Q: The target is a PaaI family thioesterase from Chloroflexota, and the binder is a nanobody. Every structure and every verdict on binding here comes from computation, not from an experiment.
Target sequence: MKELKAREKDEPIASFLEMRLVEFSPGYAKVKMPVKKEYLNFNGYIFGGIIMSLVDQAFAYATNSLNFPSVASQINIHFIAAPEVGDDLIGECRVLKNGRRVAVSEMTVSGKGGKLIAKATGTTIPVGNSGGG
Starting nanobody: QVQLVESGGGLVQAGGSLRLSCAASGRTFSRLIMAWFRQAPGKEREFVAAVLRRGPTIYADSVKGRFTISRDNAKNTVFLQMNSLKPEDTAVYYCAAFDIEDDDYVEGIETYWGQGTQVTVSS

Predicted complex (target, then binder):
């Protein structure tokens, strides 16, 4: 048997952050990530960029399930509440519109007990064959 | 209208392998997104693996590296090769098909389910 990496994408950041894909269907994804003390800033709050990374992972799964490959054009995020060390964060994405030229999605991050941590929207652009015809 | 029939389930010892098959009929198979889900007793149905119309195969974290999904469009069949099976893989495995219109709007994705096939992994 040959150890094979047949053009396989390695996602070290997802592995480092311990992100786990737990639900998936076309246009929807749910990703779980633990809150570790290493993710905190000097004030004891999780870096917003870490929360954004969880959002981006769910966003990529959901959008690429409908139109592959798609790349993010814009994400707008609101940080609503702070999670605690030991929480499991749940990032979710639902595609709202899968247009030929642009897709629009909504995303949430929730914490312990369903507490809303962040809310986001985003756009993706399909970058596959544009159908030169 | 899509009909899905799973096969290949059974009893296997931990560390063993099984290959599930799902035969599809009805719509043009190549336009369907095909997936496997599973449901253990007392738990919610959970995602296992998907093969898209285009792009990479997608795996739940719990099975990545052990399971391989594939499709044969000529035979209208999707497969799940399950290696290194663990007792926690014990569940009813369901084939799913998703039919998505090629338009600018995401309106009701038509979803079809098979009846399921039991996989039991003993210690």
Take G55N first. Gly55 sits in CDR2 of the binder. What does swapping it for asparagine do?

A: The variant is predicted to destabilize the complex, so the starting design remains the baseline. Gly55 only grazes the target's Phe68, and Asn55 has no steady contact with the target at all. A likely reason is that a polar side chain gains little beside an aromatic ring.

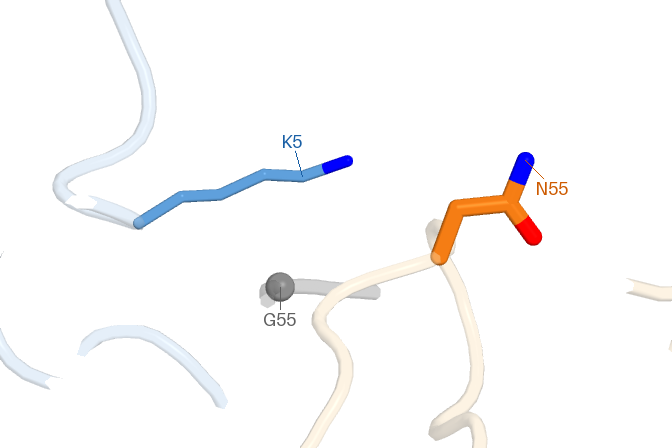
Close-up of G55N, with the old side chain gray, the new one orange and the target's Lys5 blue. In every panel, a dashed line is a polar contact in that particular model; the text counts only contacts that most of the models share.

Q: Next come two CDR3 mutations together, I100M and V106Y. How does that variant do?

A: It underperforms the baseline in silico, and neither mutation is kept. Ile100 rests against the target's Pro26 and Leu66, while Met100 keeps only Leu66. Val106 sits against Val95; Tyr106 reaches Pro26, Gly27, Tyr28 and Arg94 instead. The binder's Lys64 also gains contact with Glu8. More contacts evidently don't guarantee a better prediction, and the pair can't be separated. Perhaps the larger tyrosine disturbs a spot that suits a small, greasy side chain.

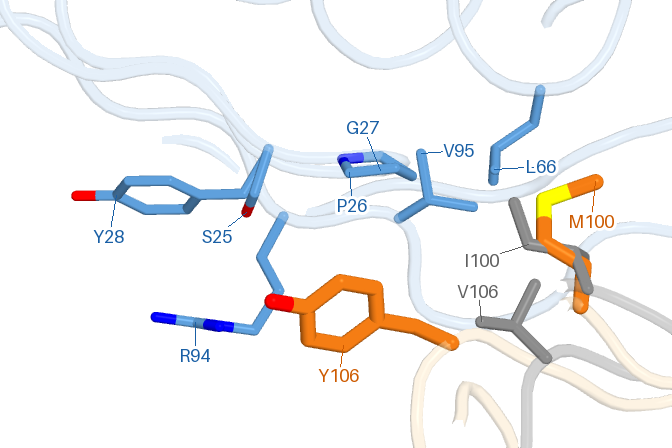
Close-up of V106Y and I100M, with target residues Ser25, Pro26, Gly27, Tyr28, Leu66, Arg94 and Val95.

Q: What about I33W in CDR1 combined with G55S in CDR2?

A: Predicted binding is reduced, and the baseline stands. Trp33 holds on to Pro26, as Ile33 does, and adds Ser65. Ser55 now sits against Phe68, which Gly55 only brushes. Elsewhere, the binder's Phe47 loses its contact with Glu23. The bulk of tryptophan may cost more than it brings, but the variant doesn't show which mutation is responsible.

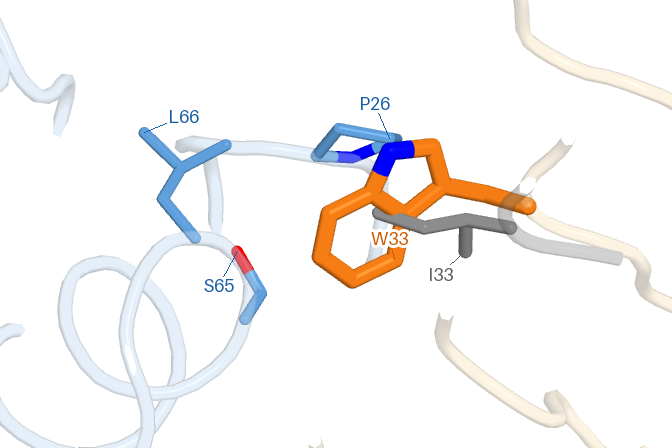
Close-up of I33W, with target residues Pro26, Ser65 and Leu66.

Q: Two CDR2 neighbors change at once in R54G plus P56A. What happens?

A: This variant is less likely to bind, by the model, and the baseline is unchanged. The side chain of Arg54 hydrogen-bonds to the backbone of the target's Phe68, and Pro56 lies against the same residue. Gly54 and Ala56 make no steady contact. The binder's Asp102 and Asp103 pick up new contacts with Arg100, Lys97 and Asn98, yet these don't make up the difference. The simplest inference is that the smaller side chains give up the hold on Phe68, though the two losses can't be weighed separately.

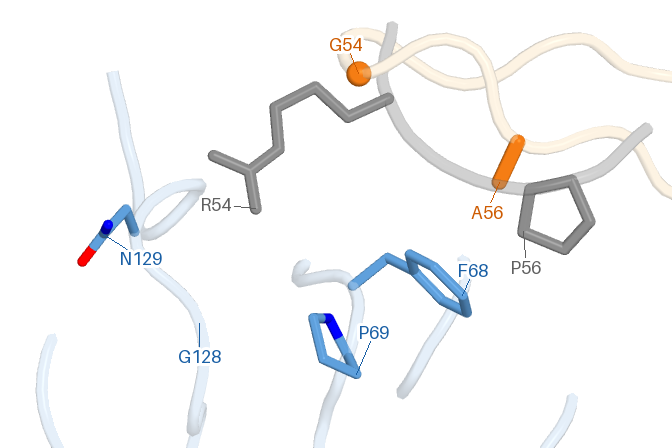
Close-up of P56A and R54G, with target residues Phe68, Pro69, Gly128 and Asn129.

Q: Now D104T, a single mutation in CDR3. Does trading the acid for threonine matter?

A: Predicted binding is about the same, and the mutation isn't carried forward. Asp104 lies loosely near Lys97, Asn98 and Gly99. Thr104 forms a backbone-to-backbone hydrogen bond with Asn98, as does the binder's Asp103, and Val106 gains contact with Leu96. Those gains may be offset by the loss of a negative charge near Lys97.

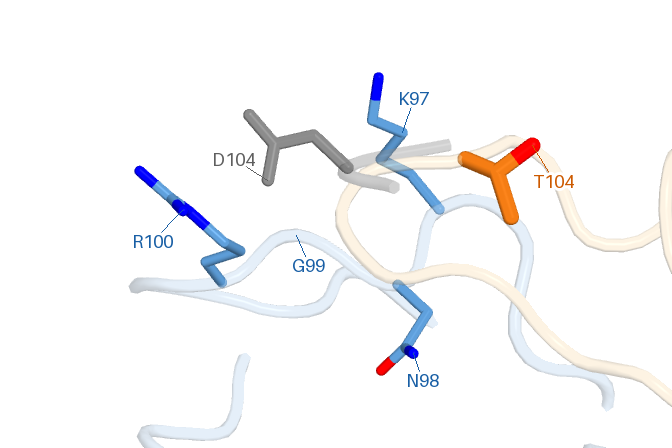
Close-up of D104T, with target residues Lys97, Asn98, Gly99 and Arg100.

Q: Try I33L in CDR1 with L52Q in CDR2. Where does that land?

A: Level with the baseline, as far as the predictions can tell, so neither mutation is adopted. Leu33 touches Pro26 more lightly than Ile33 does, and Gln52 has only loose contact with Phe24, Asn64 and Ser65, where Leu52 sits firmly on Ser65. In exchange, the backbone of the binder's Phe47 hydrogen-bonds to Glu23, and Arg54 settles against Phe68. These gains may balance the losses.

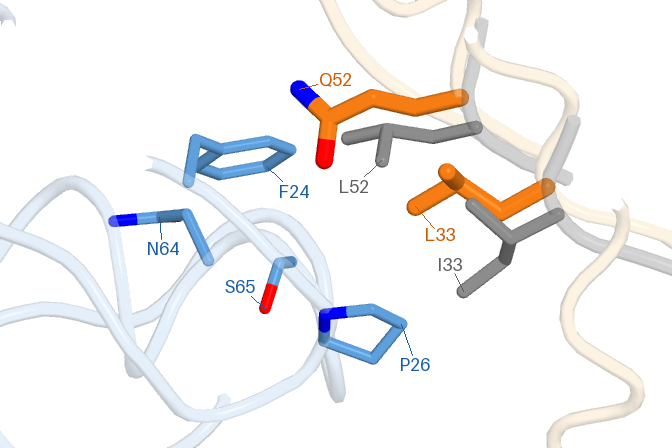
Close-up of L52Q and I33L, with target residues Phe24, Pro26, Asn64 and Ser65.

Q: And T57N in CDR2 together with Y105W in CDR3?

A: This variant is expected to be a stronger binder, and both mutations enter the new baseline. Neither Thr57 nor Asn57 has a steady contact with the target. Tyr105 lies against Lys97, while Trp105 covers both Lys97 and Leu96. The larger aromatic surface is a plausible source of the gain, although T57N comes along with it and its share is unknown.

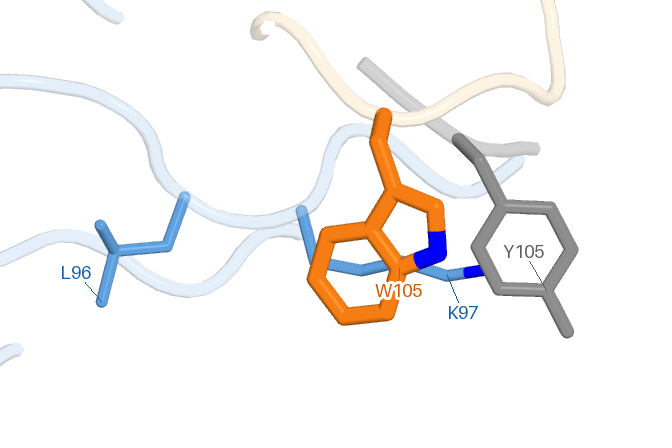
Close-up of Y105W, with target residues Leu96 and Lys97.

Q: On that new baseline, what do G55M and W105L do together?

A: They are predicted to destabilize the complex badly, and the baseline keeps Gly55 and Trp105. The model gives no dependable placement for Met55 or Leu105, so new contacts can't be read. What is at stake is Trp105's hold on Leu96 and Lys97, and Gly55's light touch on Phe68. Leucine lacks tryptophan's broad aromatic surface, which may contribute, but the blame can't be divided.

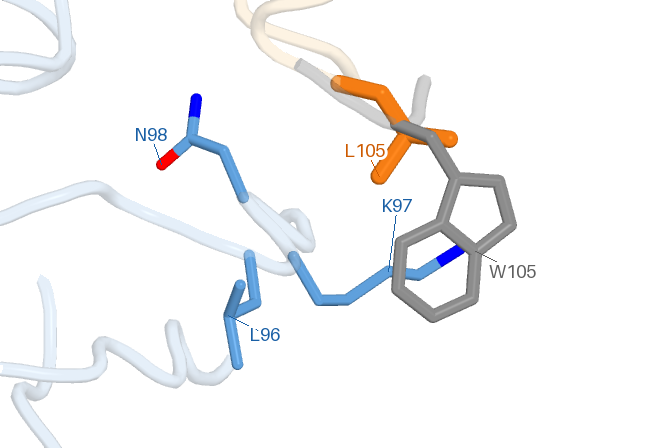
Close-up of W105L, with target residues Leu96, Lys97 and Asn98.

Q: P56S revisits a CDR2 position, this time alone. Does serine serve there?

A: The baseline outperforms it in silico, so proline stays. Pro56 rests on Phe68, and Ser56 has no steady contact. The binder's Ile109 also loses Pro26, while Asp103 gains a backbone-to-backbone hydrogen bond with Asn98. Serine is smaller and more polar, which probably suits the aromatic Phe68 less well.

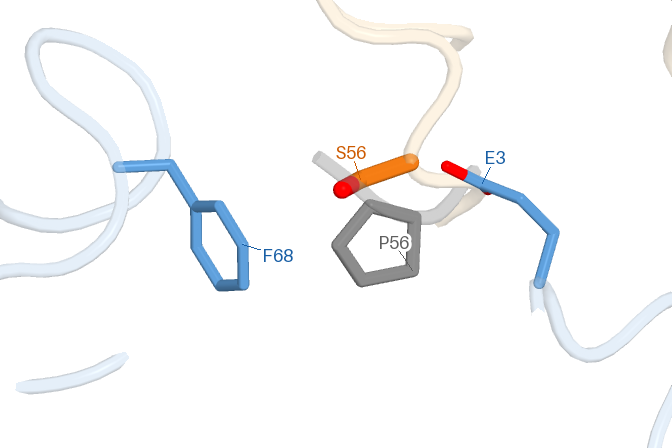
Close-up of P56S, with target residues Glu3 and Phe68.

Q: L52I, also in CDR2, exchanges one greasy residue for another of the same size. Is it a quiet change?

A: Far from it: the variant is expected to be a much weaker binder, and Leu52 is retained. In the current baseline Leu52 touches both Phe24 and Ser65, while Ile52 keeps only Ser65. Losing Phe24 may matter, since greasy character and size are nearly the same. Even so, that one contact hardly accounts for so large a drop, especially as glutamine was tolerated here alongside I33L on the earlier baseline.

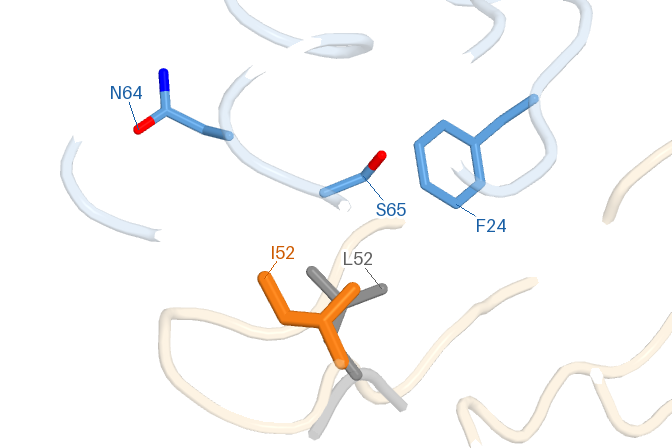
Close-up of L52I, with target residues Phe24, Asn64 and Ser65.

Q: In CDR3, F98I replaces an aromatic ring with a smaller aliphatic side chain. What then?

A: By the model, this variant is far less likely to bind, and the baseline keeps its phenylalanine. Phe98 covers the target's Ser25 and Pro26. Ile98 has no reliable predicted position, so its contacts can't be compared. The loss of a flat aromatic surface beside proline is a reasonable inference.

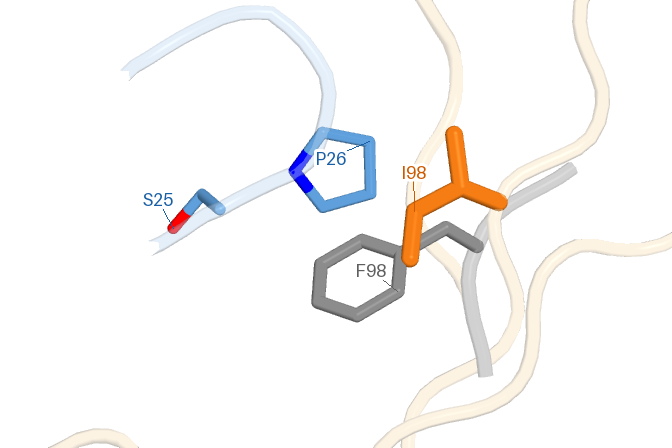
Close-up of F98I, with target residues Ser25 and Pro26.

Q: Consider A50R and R54H, both in CDR2.

A: Predicted binding is sharply reduced, and both mutations are dropped. Ala50 sits against Phe24, and Arg54 now lies on Phe68. Neither Arg50 nor His54 is placed with any certainty. A large charged side chain is a poor replacement for a small one next to Phe24, which may explain part of the fall; what R54H adds is unclear.

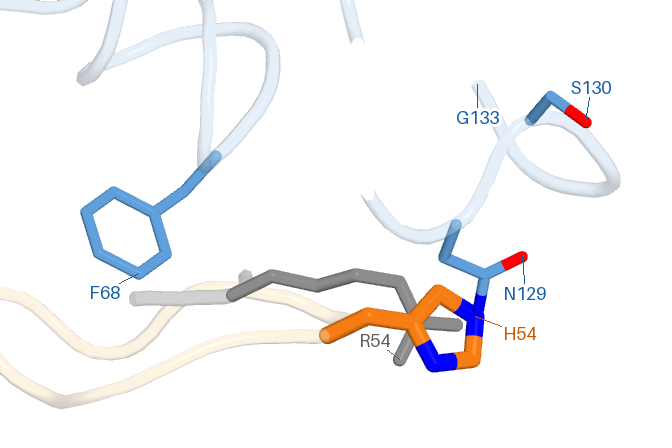
Close-up of R54H, with target residues Phe68, Asn129, Ser130 and Gly133.

Q: G108D puts an acid into CDR3, at a glycine with no steady contact to the target. Any effect?

A: Yes, the mutation is predicted to stabilize the complex, and it joins the baseline. Asp108 touches nothing on the target either. The visible change is at the binder's Asp103, which gains a salt bridge with Lys97 and a backbone-to-backbone hydrogen bond with Asn98. The opposite charges there plausibly help, but the contacts don't show how position 108 brings this about.

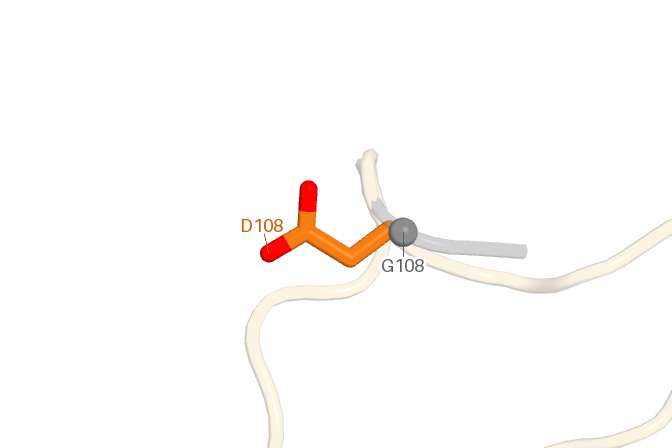
Close-up of G108D, with no target residue near enough to be drawn.

Q: D104T returns, now on the baseline carrying T57N, Y105W and G108D. Is its result the same as before?

A: No, this time it outperforms the baseline in silico, and Thr104 is carried forward. Both Asp104 and Thr104 make the backbone-to-backbone hydrogen bond with Asn98, so the listed contacts don't explain the gain. One possibility is that, with Asp103 already paired to Lys97, a second acid beside it is no longer useful.

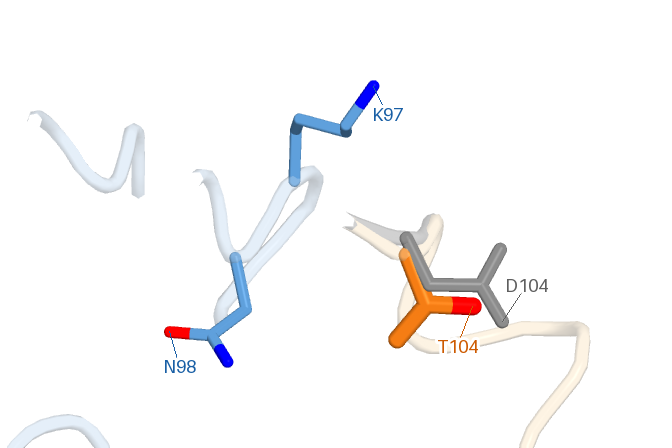
Close-up of D104T on the later baseline, with target residues Lys97 and Asn98.

Q: G55W offers Phe68 a large aromatic partner. Does it take?

A: The variant is expected to be a weaker binder, so Gly55 remains. Trp55 does gain contact with Asn64 and Phe68, but the neighboring Pro56 loses its own contact with Phe68. The bulky side chain seems to displace a useful neighbor rather than add to it.

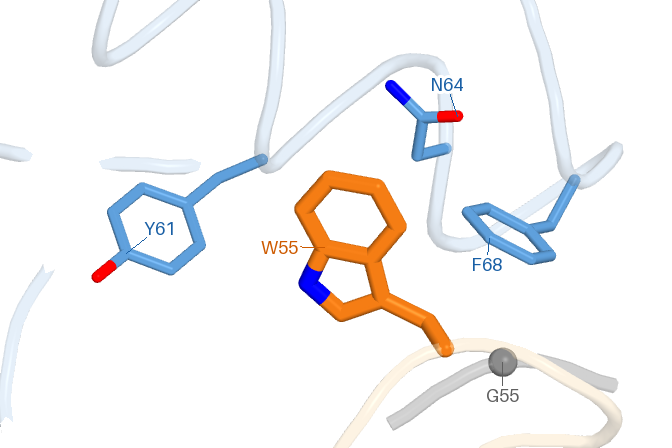
Close-up of G55W, with target residues Tyr61, Asn64 and Phe68.

Q: And G55R, at the same position?

A: It is predicted to destabilize the complex severely, and the baseline again keeps glycine. Arg55 reaches Phe68, but Pro56 lets go of both Arg7 and Phe68, and the binder's Arg53 loses its side-chain hydrogen bond to the backbone of Leu66. As with tryptophan, a large side chain here appears to cost its neighbors their places.

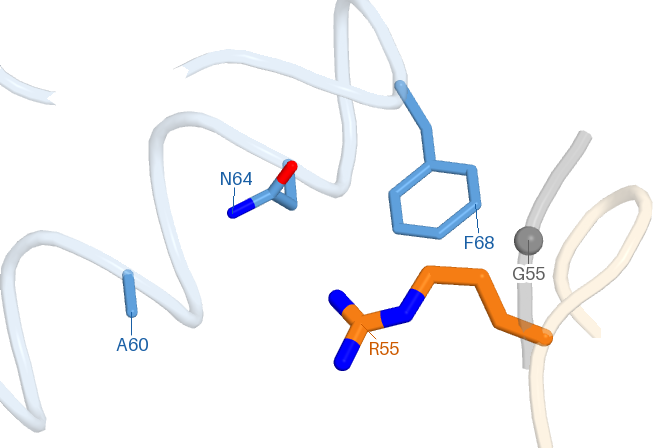
Close-up of G55R, with target residues Ala60, Asn64 and Phe68.

Q: Which design comes out best overall?

A: The one carrying T57N, Y105W, G108D and D104T, which is predicted to bind far better than the starting nanobody.
Final nanobody: QVQLVESGGGLVQAGGSLRLSCAASGRTFSRLIMAWFRQAPGKEREFVAAVLRRGPNIYADSVKGRFTISRDNAKNTVFLQMNSLKPEDTAVYYCAAFDIEDDTWVEDIETYWGQGTQVTVSS

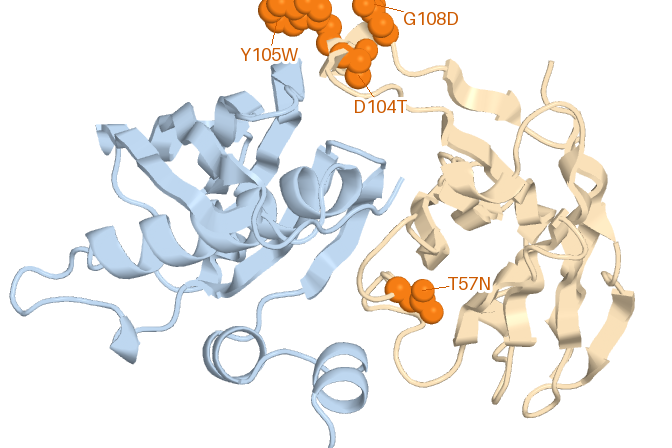
The whole complex, target pale blue and binder pale orange, with the side chains that differ from the start as orange spheres.

Q: So what does this target want from a binder?

A: The predictions favor a greasy, closely fitted center with a charged and polar edge. In CDR3, Phe98 covers Ser25 and Pro26, and its loss is costly. Ile100 and Val106 meet Pro26, Leu66, Val95 and Leu96; the one test there, I100M with V106Y, argues for leaving them alone. Position 105 favors a broad aromatic, ideally tryptophan, over Leu96 and Lys97, though both tests there came with a second mutation.

In CDR2, the predictions favor small Ala50 against Phe24, leucine at 52, and proline at 56 against Phe68. Arg54 also appears useful, but its replacements were never tested alone. Gly55 is best left as glycine: asparagine, tryptophan and arginine each hurt on their own, and serine and methionine fared no better in pairs. In CDR1, Ile33 sits on Pro26; leucine seems tolerable there, while tryptophan is doubtful.

At the edge, an acid at 103 suits Lys97, and threonine at 104 helps only in the later baseline. What to avoid is bulk at 55, a polar or shrunken residue at 56, and the assumption that a new contact is a gain when it may cost a neighbor its own.